Client: My target is holo-[acyl-carrier-protein] synthase from unclassified Bacillota: MIGVDIIKISRVYNLQDDFPERILSSDEYKRYLSFEDEENKARFLATRWASKEAYVKASGNKTIDFRKISVMSDESGRPHLYVNGKECGEVSLSHDGYAIAVVLIKE

My starting design is an 89-residue minibinder: GLSDEEVARKALKILRYIVEEGKIEEEDLEFLEKQAKKHKNSPASVVIHFALAVANMAPKLSKEQLKEALKSFAEMMGEEEFLKEFLKN

The two are predicted to dock like this:
Amino acid sequence: MIGVDIIKISRVYNLQDDFPERILSSDEYKRYLSFEDEENKARFLATRWASKEAYVKASGNKTIDFRKISVMSDESGRPHLYVNGKECGEVSLSHDGYAIAVVLIKE
Amino acid sequence: GLSDEEVARKALKILRYIVEEGKIEEEDLEFLEKQAKKHKNSPASVVIHFALAVANMAPKLSKEQLKEALKSFAEMMGEEEFLKEFLKN
Repeated sequence: MIGVDIIKISRVYNLQDDFPERILSSDEYKRYLSFEDEENKARFLATRWASKEAYVKASGNKTIDFRKISVMSDESGRPHLYVNGKECGEVSLSHDGYAIAVVLIKE
Repeated sequence: GLSDEEVARKALKILRYIVEEGKIEEEDLEFLEKQAKKHKNSPASVVIHFALAVANMAPKLSKEQLKEALKSFAEMMGEEEFLKEFLKN
């Protein structure tokens, strides 16, 4: 199953201050806090948000806690998607003004 | 160089090719990558970056999955302010 989502990055500036904590996994939140630049924080948050929405569309799991989904890049910069600590499917990210996520889950 | 509209139209042609053939030609990939650097925060950038994201996954996707991705993109593009402006022309 495949899911696609697109989020305008500027939307993250209008969210409640606790939004990153409500949707980011522990790993992602630690990475998010490590950015000193607000634009990099916004891009990171928007791409992970889009990834999780794309995962919901691909999986059909509308009730999953987004904090159980983790999208983290390996040393080469390639993103990997984990659910409850297990790598699930494939994810592709791209961004410029908009965060674009494509998630593939093999059944 | 090329206008935003010309770039977006070519990016859409490349995207349709990926959907039909399940792959991207090297010269088209180079085009998308070059234009992504030139068209920062522009109306065309959404189409360019979607095509790049799909191209990355295309070898792993069936034709039906590629069509699903394109359909989802088109539906979302209809809801985004950028798409309305872009498609008017």

Where do they meet?

Consultant: Mainly on the target's strands, where I2, V4, I6, Y98, I100, V102 and L104 offer a hydrophobic surface beside polar D5, E90, S92, S94 and loop residue D96. The binder covers it with helices 3 and 4. All structures and binding effects here are computed predictions, not experimental findings.

Client: Does the binder mutation K40R disrupt association with the target?

Consultant: No, predicted association is essentially unaffected. In a binder loop, lysine already rests against the target's D96. Arginine adds a salt bridge there without clear benefit, so the starting design remains the running best.

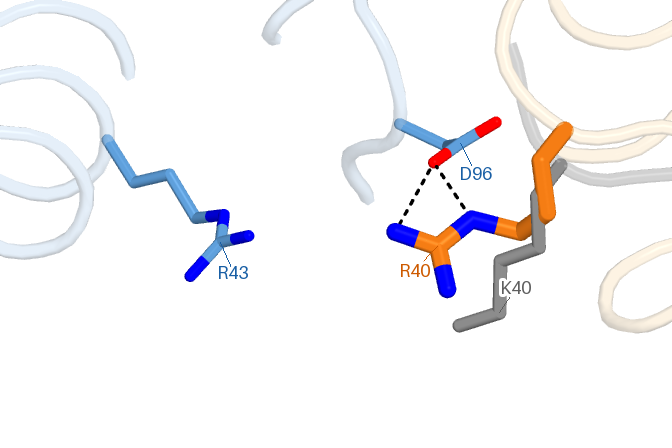
K40R beside target R43 and D96, with the old side chain gray, the new one orange and target residues blue. Only one of the repeated predictions is pictured each time, with dashes for its possible hydrogen bonds; the discussion ignores those that don't recur across predictions.

Client: Would E81Y likely compromise the binder's hold?

Consultant: Unlikely; the predicted hold stays about the same. Neither side chain at this helix 5 position makes steady contact with the target, and E81 stays.

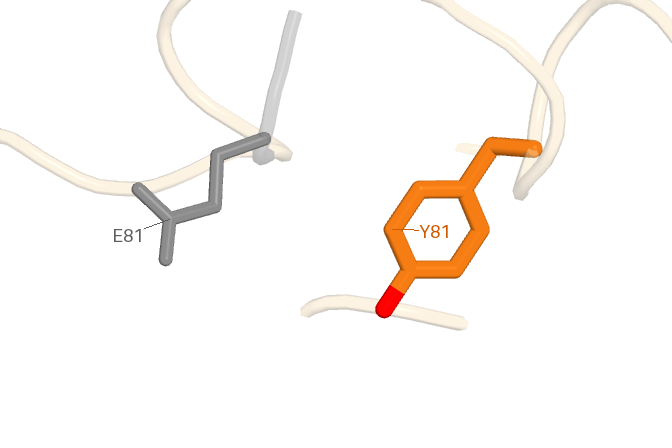
E81Y, with the old binder laid onto the new pose and no target residue close enough to draw.

Client: How would you sort A53M: stronger binder, weaker binder or no change?

Consultant: Stronger binder, as modelled. Alanine in helix 3 offers only a backbone hydrogen bond with the target's S92. Methionine reaches across S92, L93, S94, I100 and V102, probably filling space that alanine leaves empty. A53M joins the running best.

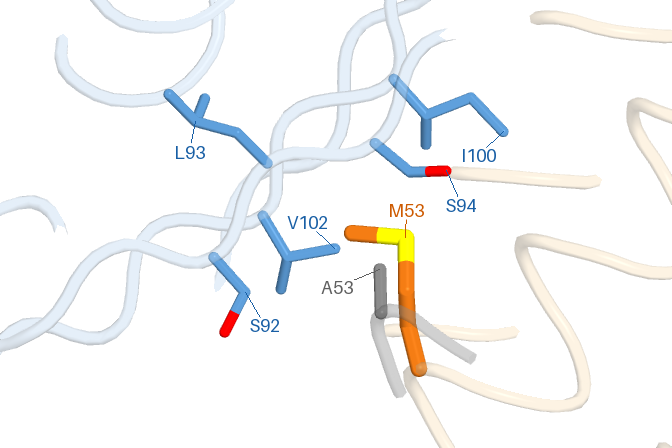
A53M with target S92, L93, S94, I100 and V102.

Client: Does L61E disrupt association?

Consultant: Yes, predicted association weakens. This loop leucine lies against the target's L104. Glutamate trades that contact for a salt bridge with K106 and sits near the negative E90. Lost hydrophobic contact and repulsion plausibly outweigh the bridge, so L61 stays.

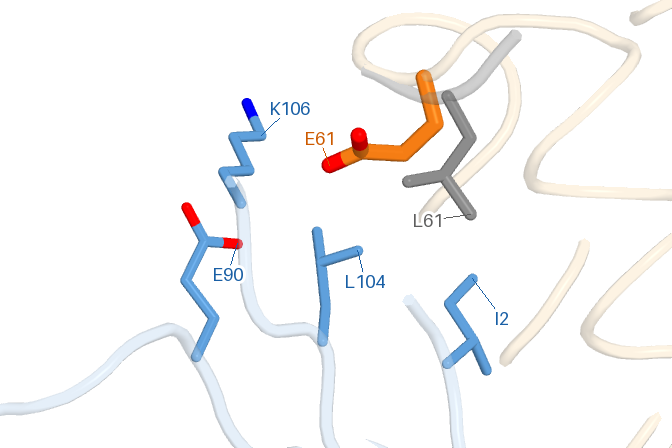
L61E with target I2, E90, L104 and K106.

Client: Would N41G loosen the hold?

Consultant: Unlikely; little change is expected. This loop position stops touching the target's G97 but keeps its backbone hydrogen bond to D96, which needs no side chain. The running best retains N41.

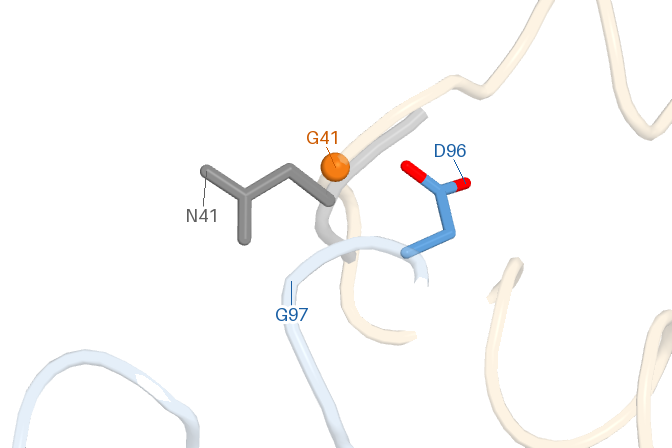
N41G with target D96 and G97.

Client: Is Q65E with F73S stronger, weaker or unchanged?

Consultant: Far weaker, by prediction. Both sit in helix 4, where position 65 only grazes the target either way. F73 covers the target's V4 and I6, whereas serine makes no steady contact. Losing the ring is the likelier cause, though this step cannot separate the mutations. Neither is kept.

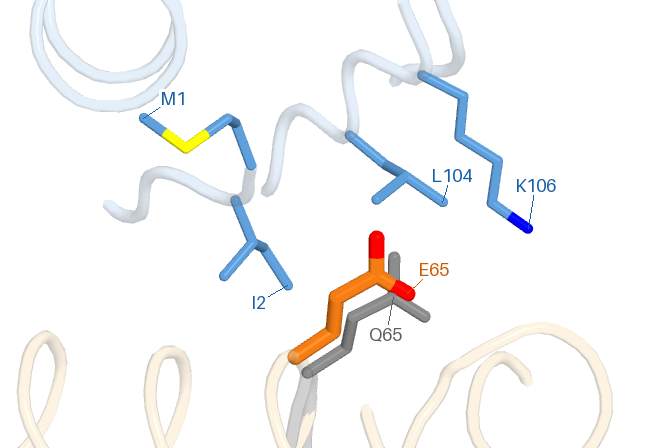
Q65E with target M1, I2, L104 and K106.

Client: Do M57S and E68Y together disrupt association?

Consultant: Yes, modelled association is weaker. In helix 3, serine gives up methionine's contact with the target's V102. In helix 4, tyrosine still touches the target's I2 but loses glutamate's hydrogen bond to that backbone and its contact with M1. Either mutation could be responsible, and both are dropped.

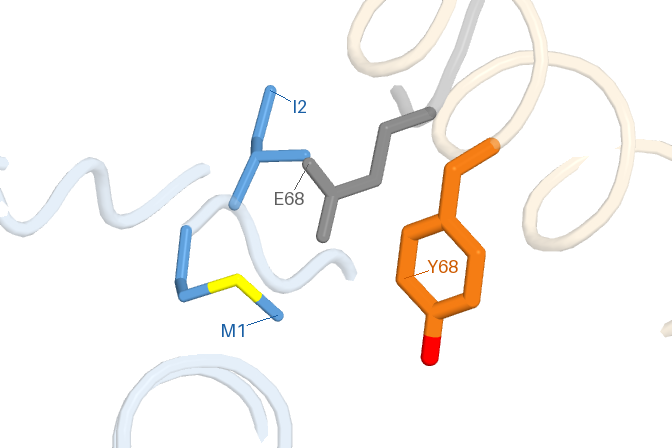
E68Y with target M1 and I2.

Client: Would F82V compromise the hold?

Consultant: Unlikely; the computed hold is similar. Valine in helix 5 loses phenylalanine's contact with the target's Y98, which suggests that contact contributes little. F82 stays.

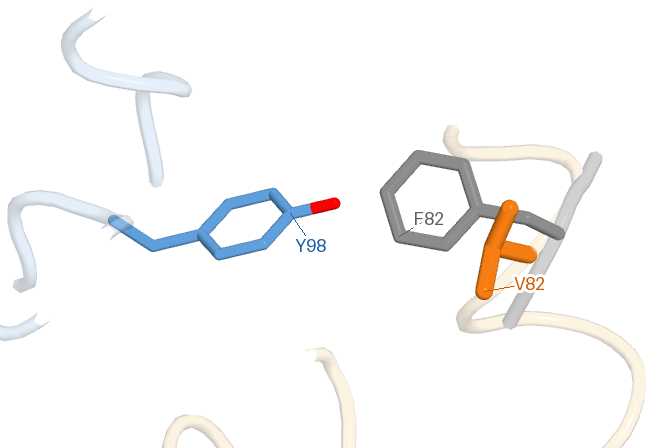
F82V with target Y98.

Client: Which bin does M76K belong in: stronger, weaker or no change?

Consultant: Stronger, by prediction. Lysine in helix 4 keeps methionine's contacts with the target's D5 and I6 and adds a salt bridge to D5. A polar tip seems to suit this acidic neighbor better. M76K joins A53M in the running best.

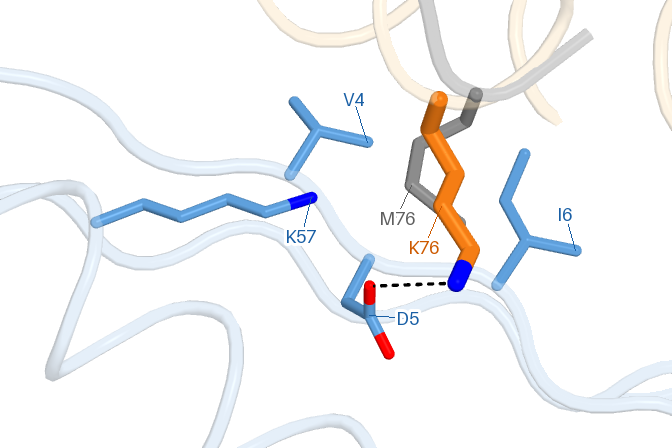
M76K with target V4, D5, I6 and K57.

Client: Do F50Y and F73Y disrupt association?

Consultant: Yes, predicted association suffers badly. Position 50 in helix 3 keeps the target's V4 but loses I100 and V102, while position 73 keeps I6 but loses V4. Added hydroxyls probably fit this hydrophobic surface poorly, though neither mutation can be blamed alone. Both phenylalanines stay.

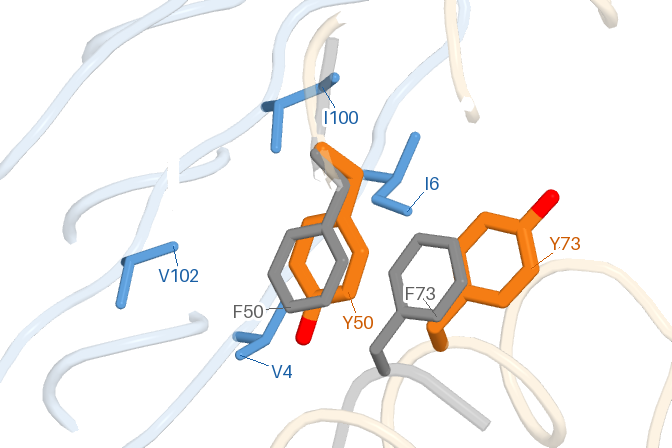
F50Y and F73Y with target V4, I6, I100 and V102.

Client: Would M53Y with E68P compromise the hold?

Consultant: Yes, a large loss is expected. Tyrosine keeps the target's S92 and V102 but misses L93, S94 and I100. Proline loses glutamate's contacts with the target's M1 and I2, and may distort helix 4. Their separate effects are unknown, and neither carries forward.

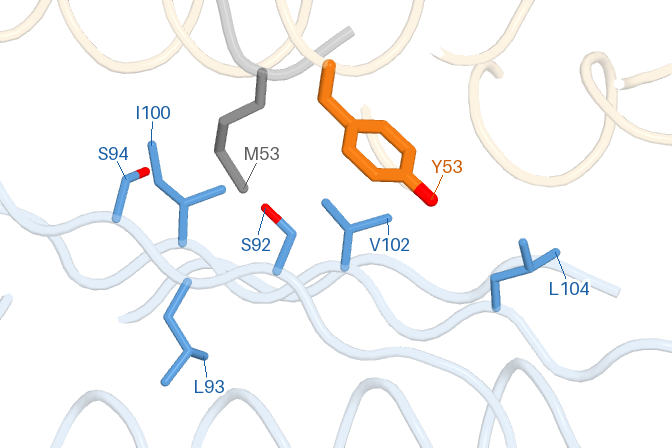
M53Y with target S92, L93, S94, I100, V102 and L104.

Client: Sort F50L for me: stronger, weaker or no change?

Consultant: Much weaker, as modelled. Phenylalanine presses against the target's V4, I100 and V102, which leucine merely brushes. Hydrophobicity alone appears insufficient without the ring's reach and shape. F50 stays.

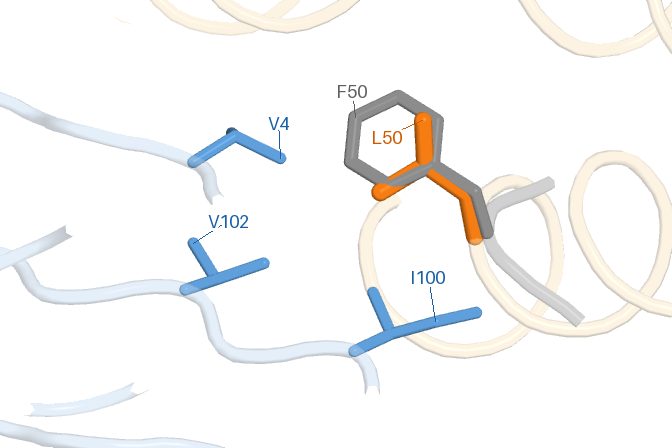
F50L with target V4, I100 and V102.

Client: Does F73L disrupt association?

Consultant: Yes, severely in the prediction. The ring's contacts with the target's V4 and I6 shrink to a glancing touch on I6. Binder residues E68 and S72 also lose hydrogen bonds to the target's backbone, suggesting that F73 helps seat helix 4. It stays.

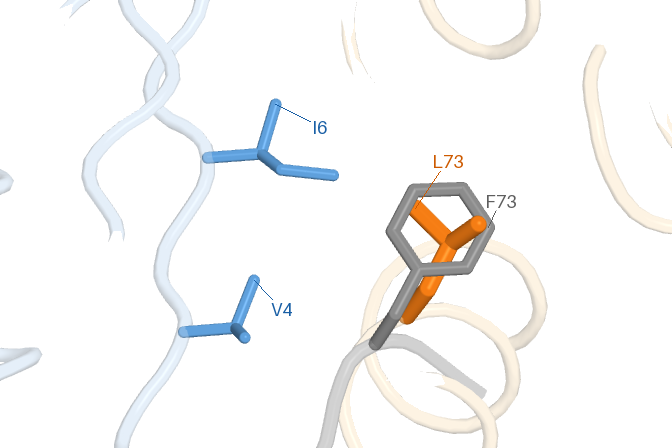
F73L with target V4 and I6.

Client: Would V46L with M53N loosen the hold?

Consultant: Yes, the predicted hold is far weaker. Leucine in helix 3 keeps the target's I6 and Y98 and adds I100. Asparagine hydrogen-bonds to S92 and S94 but abandons L93, I100 and V102. Those bonds probably cannot replace methionine's hydrophobic coverage, although V46L may contribute. Both are dropped.

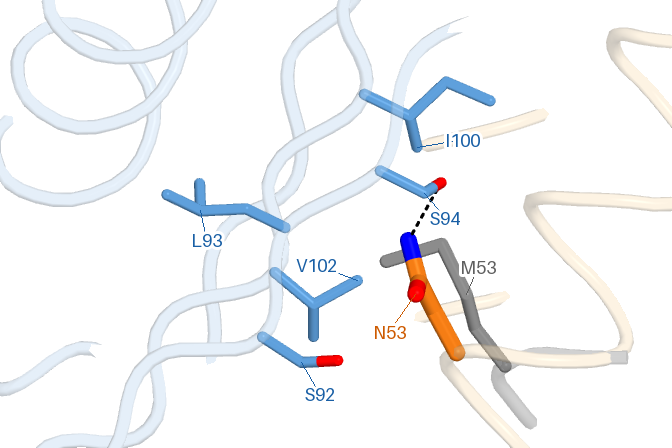
M53N with target S92, L93, S94, I100 and V102.

Client: Is E68W stronger, weaker or unchanged?

Consultant: Weaker, by prediction. Tryptophan still lies against the target's M1 and I2 but loses the hydrogen bond to I2's backbone, as tyrosine and proline do. Bulk seems a poor substitute for that polar contact, so E68 stays.

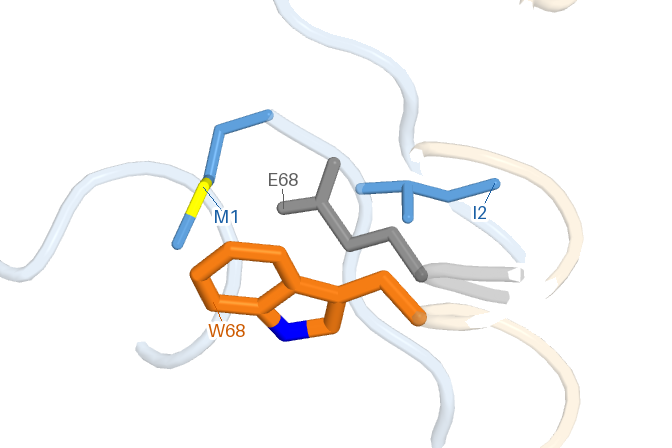
E68W with target M1 and I2.

Client: Does K76S disrupt association?

Consultant: No, computed association is about the same. Serine keeps contact with the target's D5 and I6, replacing the salt bridge with a hydrogen bond to I6's backbone. This suggests a polar interaction matters here more than charge itself. K76 remains in the running best.

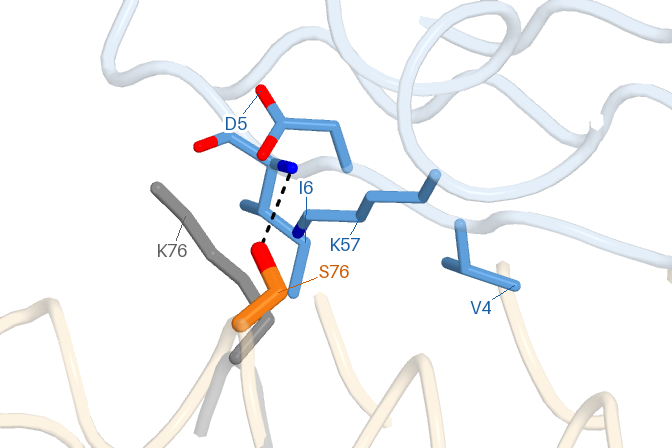
K76S with target V4, D5, I6 and K57.

Client: Would P43L compromise the hold?

Consultant: Unlikely; the expected hold hardly changes. Proline in helix 3 only skims the target's Y98, and leucine finds no steady partner. The binder's N41 loses its backbone hydrogen bond to target D96 without evident cost. P43 stays.

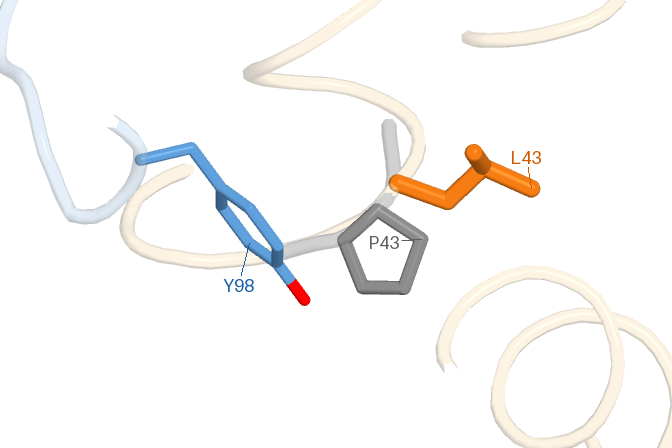
P43L with target Y98.

Client: Where does V46A with S72Q fall: stronger, weaker or no change?

Consultant: Stronger, as predicted. Alanine keeps the target's Y98 but releases I6. In helix 4, serine already hydrogen-bonds to the target's V4 backbone; glutamine bonds to the backbones of both I2 and V4 and reaches K57. That added grip may explain the gain, but this step isolates neither mutation. Both enter the running best.

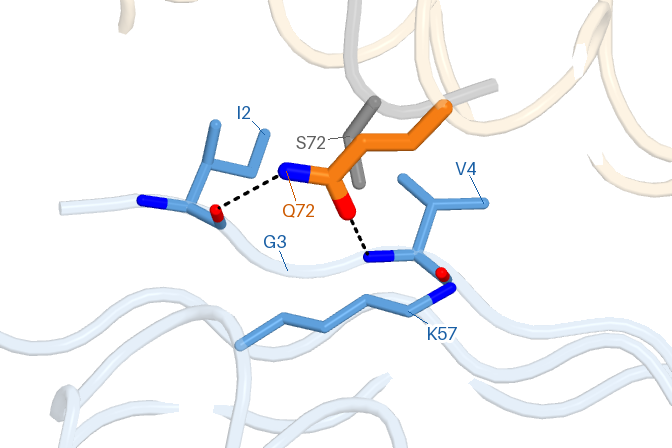
S72Q with target I2, G3, V4 and K57.

Client: Which design is best overall?

Consultant: The one carrying V46A, A53M, S72Q and M76K. It is predicted to bind far better than the start, with a confidently modelled interface: GLSDEEVARKALKILRYIVEEGKIEEEDLEFLEKQAKKHKNSPASAVIHFALMVANMAPKLSKEQLKEALKQFAEKMGEEEFLKEFLKN

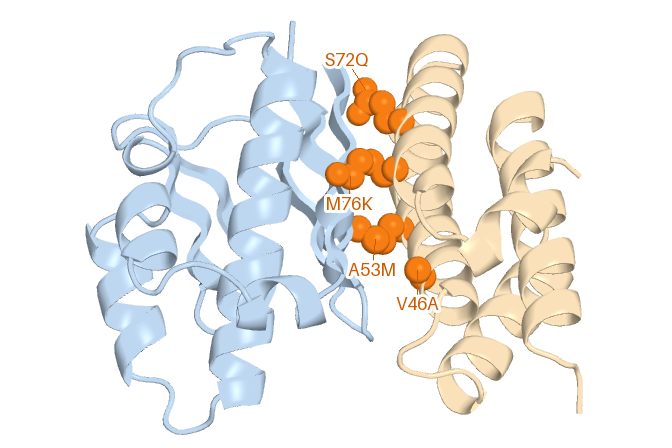
The final complex, with the target pale blue, the binder pale orange and side chains that differ from the start as orange spheres.

Client: What does this target want from a binder?

Consultant: The predictions favor closely fitted hydrophobic side chains over its strands. On the binder, that means phenylalanine at 50 and 73, facing the target's V4, I6 and I100, flexible methionine at 53 reaching I100 and V102, and leucine at 61 beside L104.

Around that core, they favor polar binder residues: glutamate at 68, and lysine or serine at 76 near the target's D5 and I6. Glutamine at 72, bonding to the strand backbone, is favored together with alanine at 46. The mutations tried at binder positions 40, 41, 43, 81 and 82 make little predicted difference.

They argue against shrinking either core phenylalanine to leucine, placing an acid at 61 near the target's E90, or putting tryptophan at 68. Tyrosine at 50 or 73, and tyrosine or asparagine at 53, also look unfavorable, though that evidence comes only from paired mutations.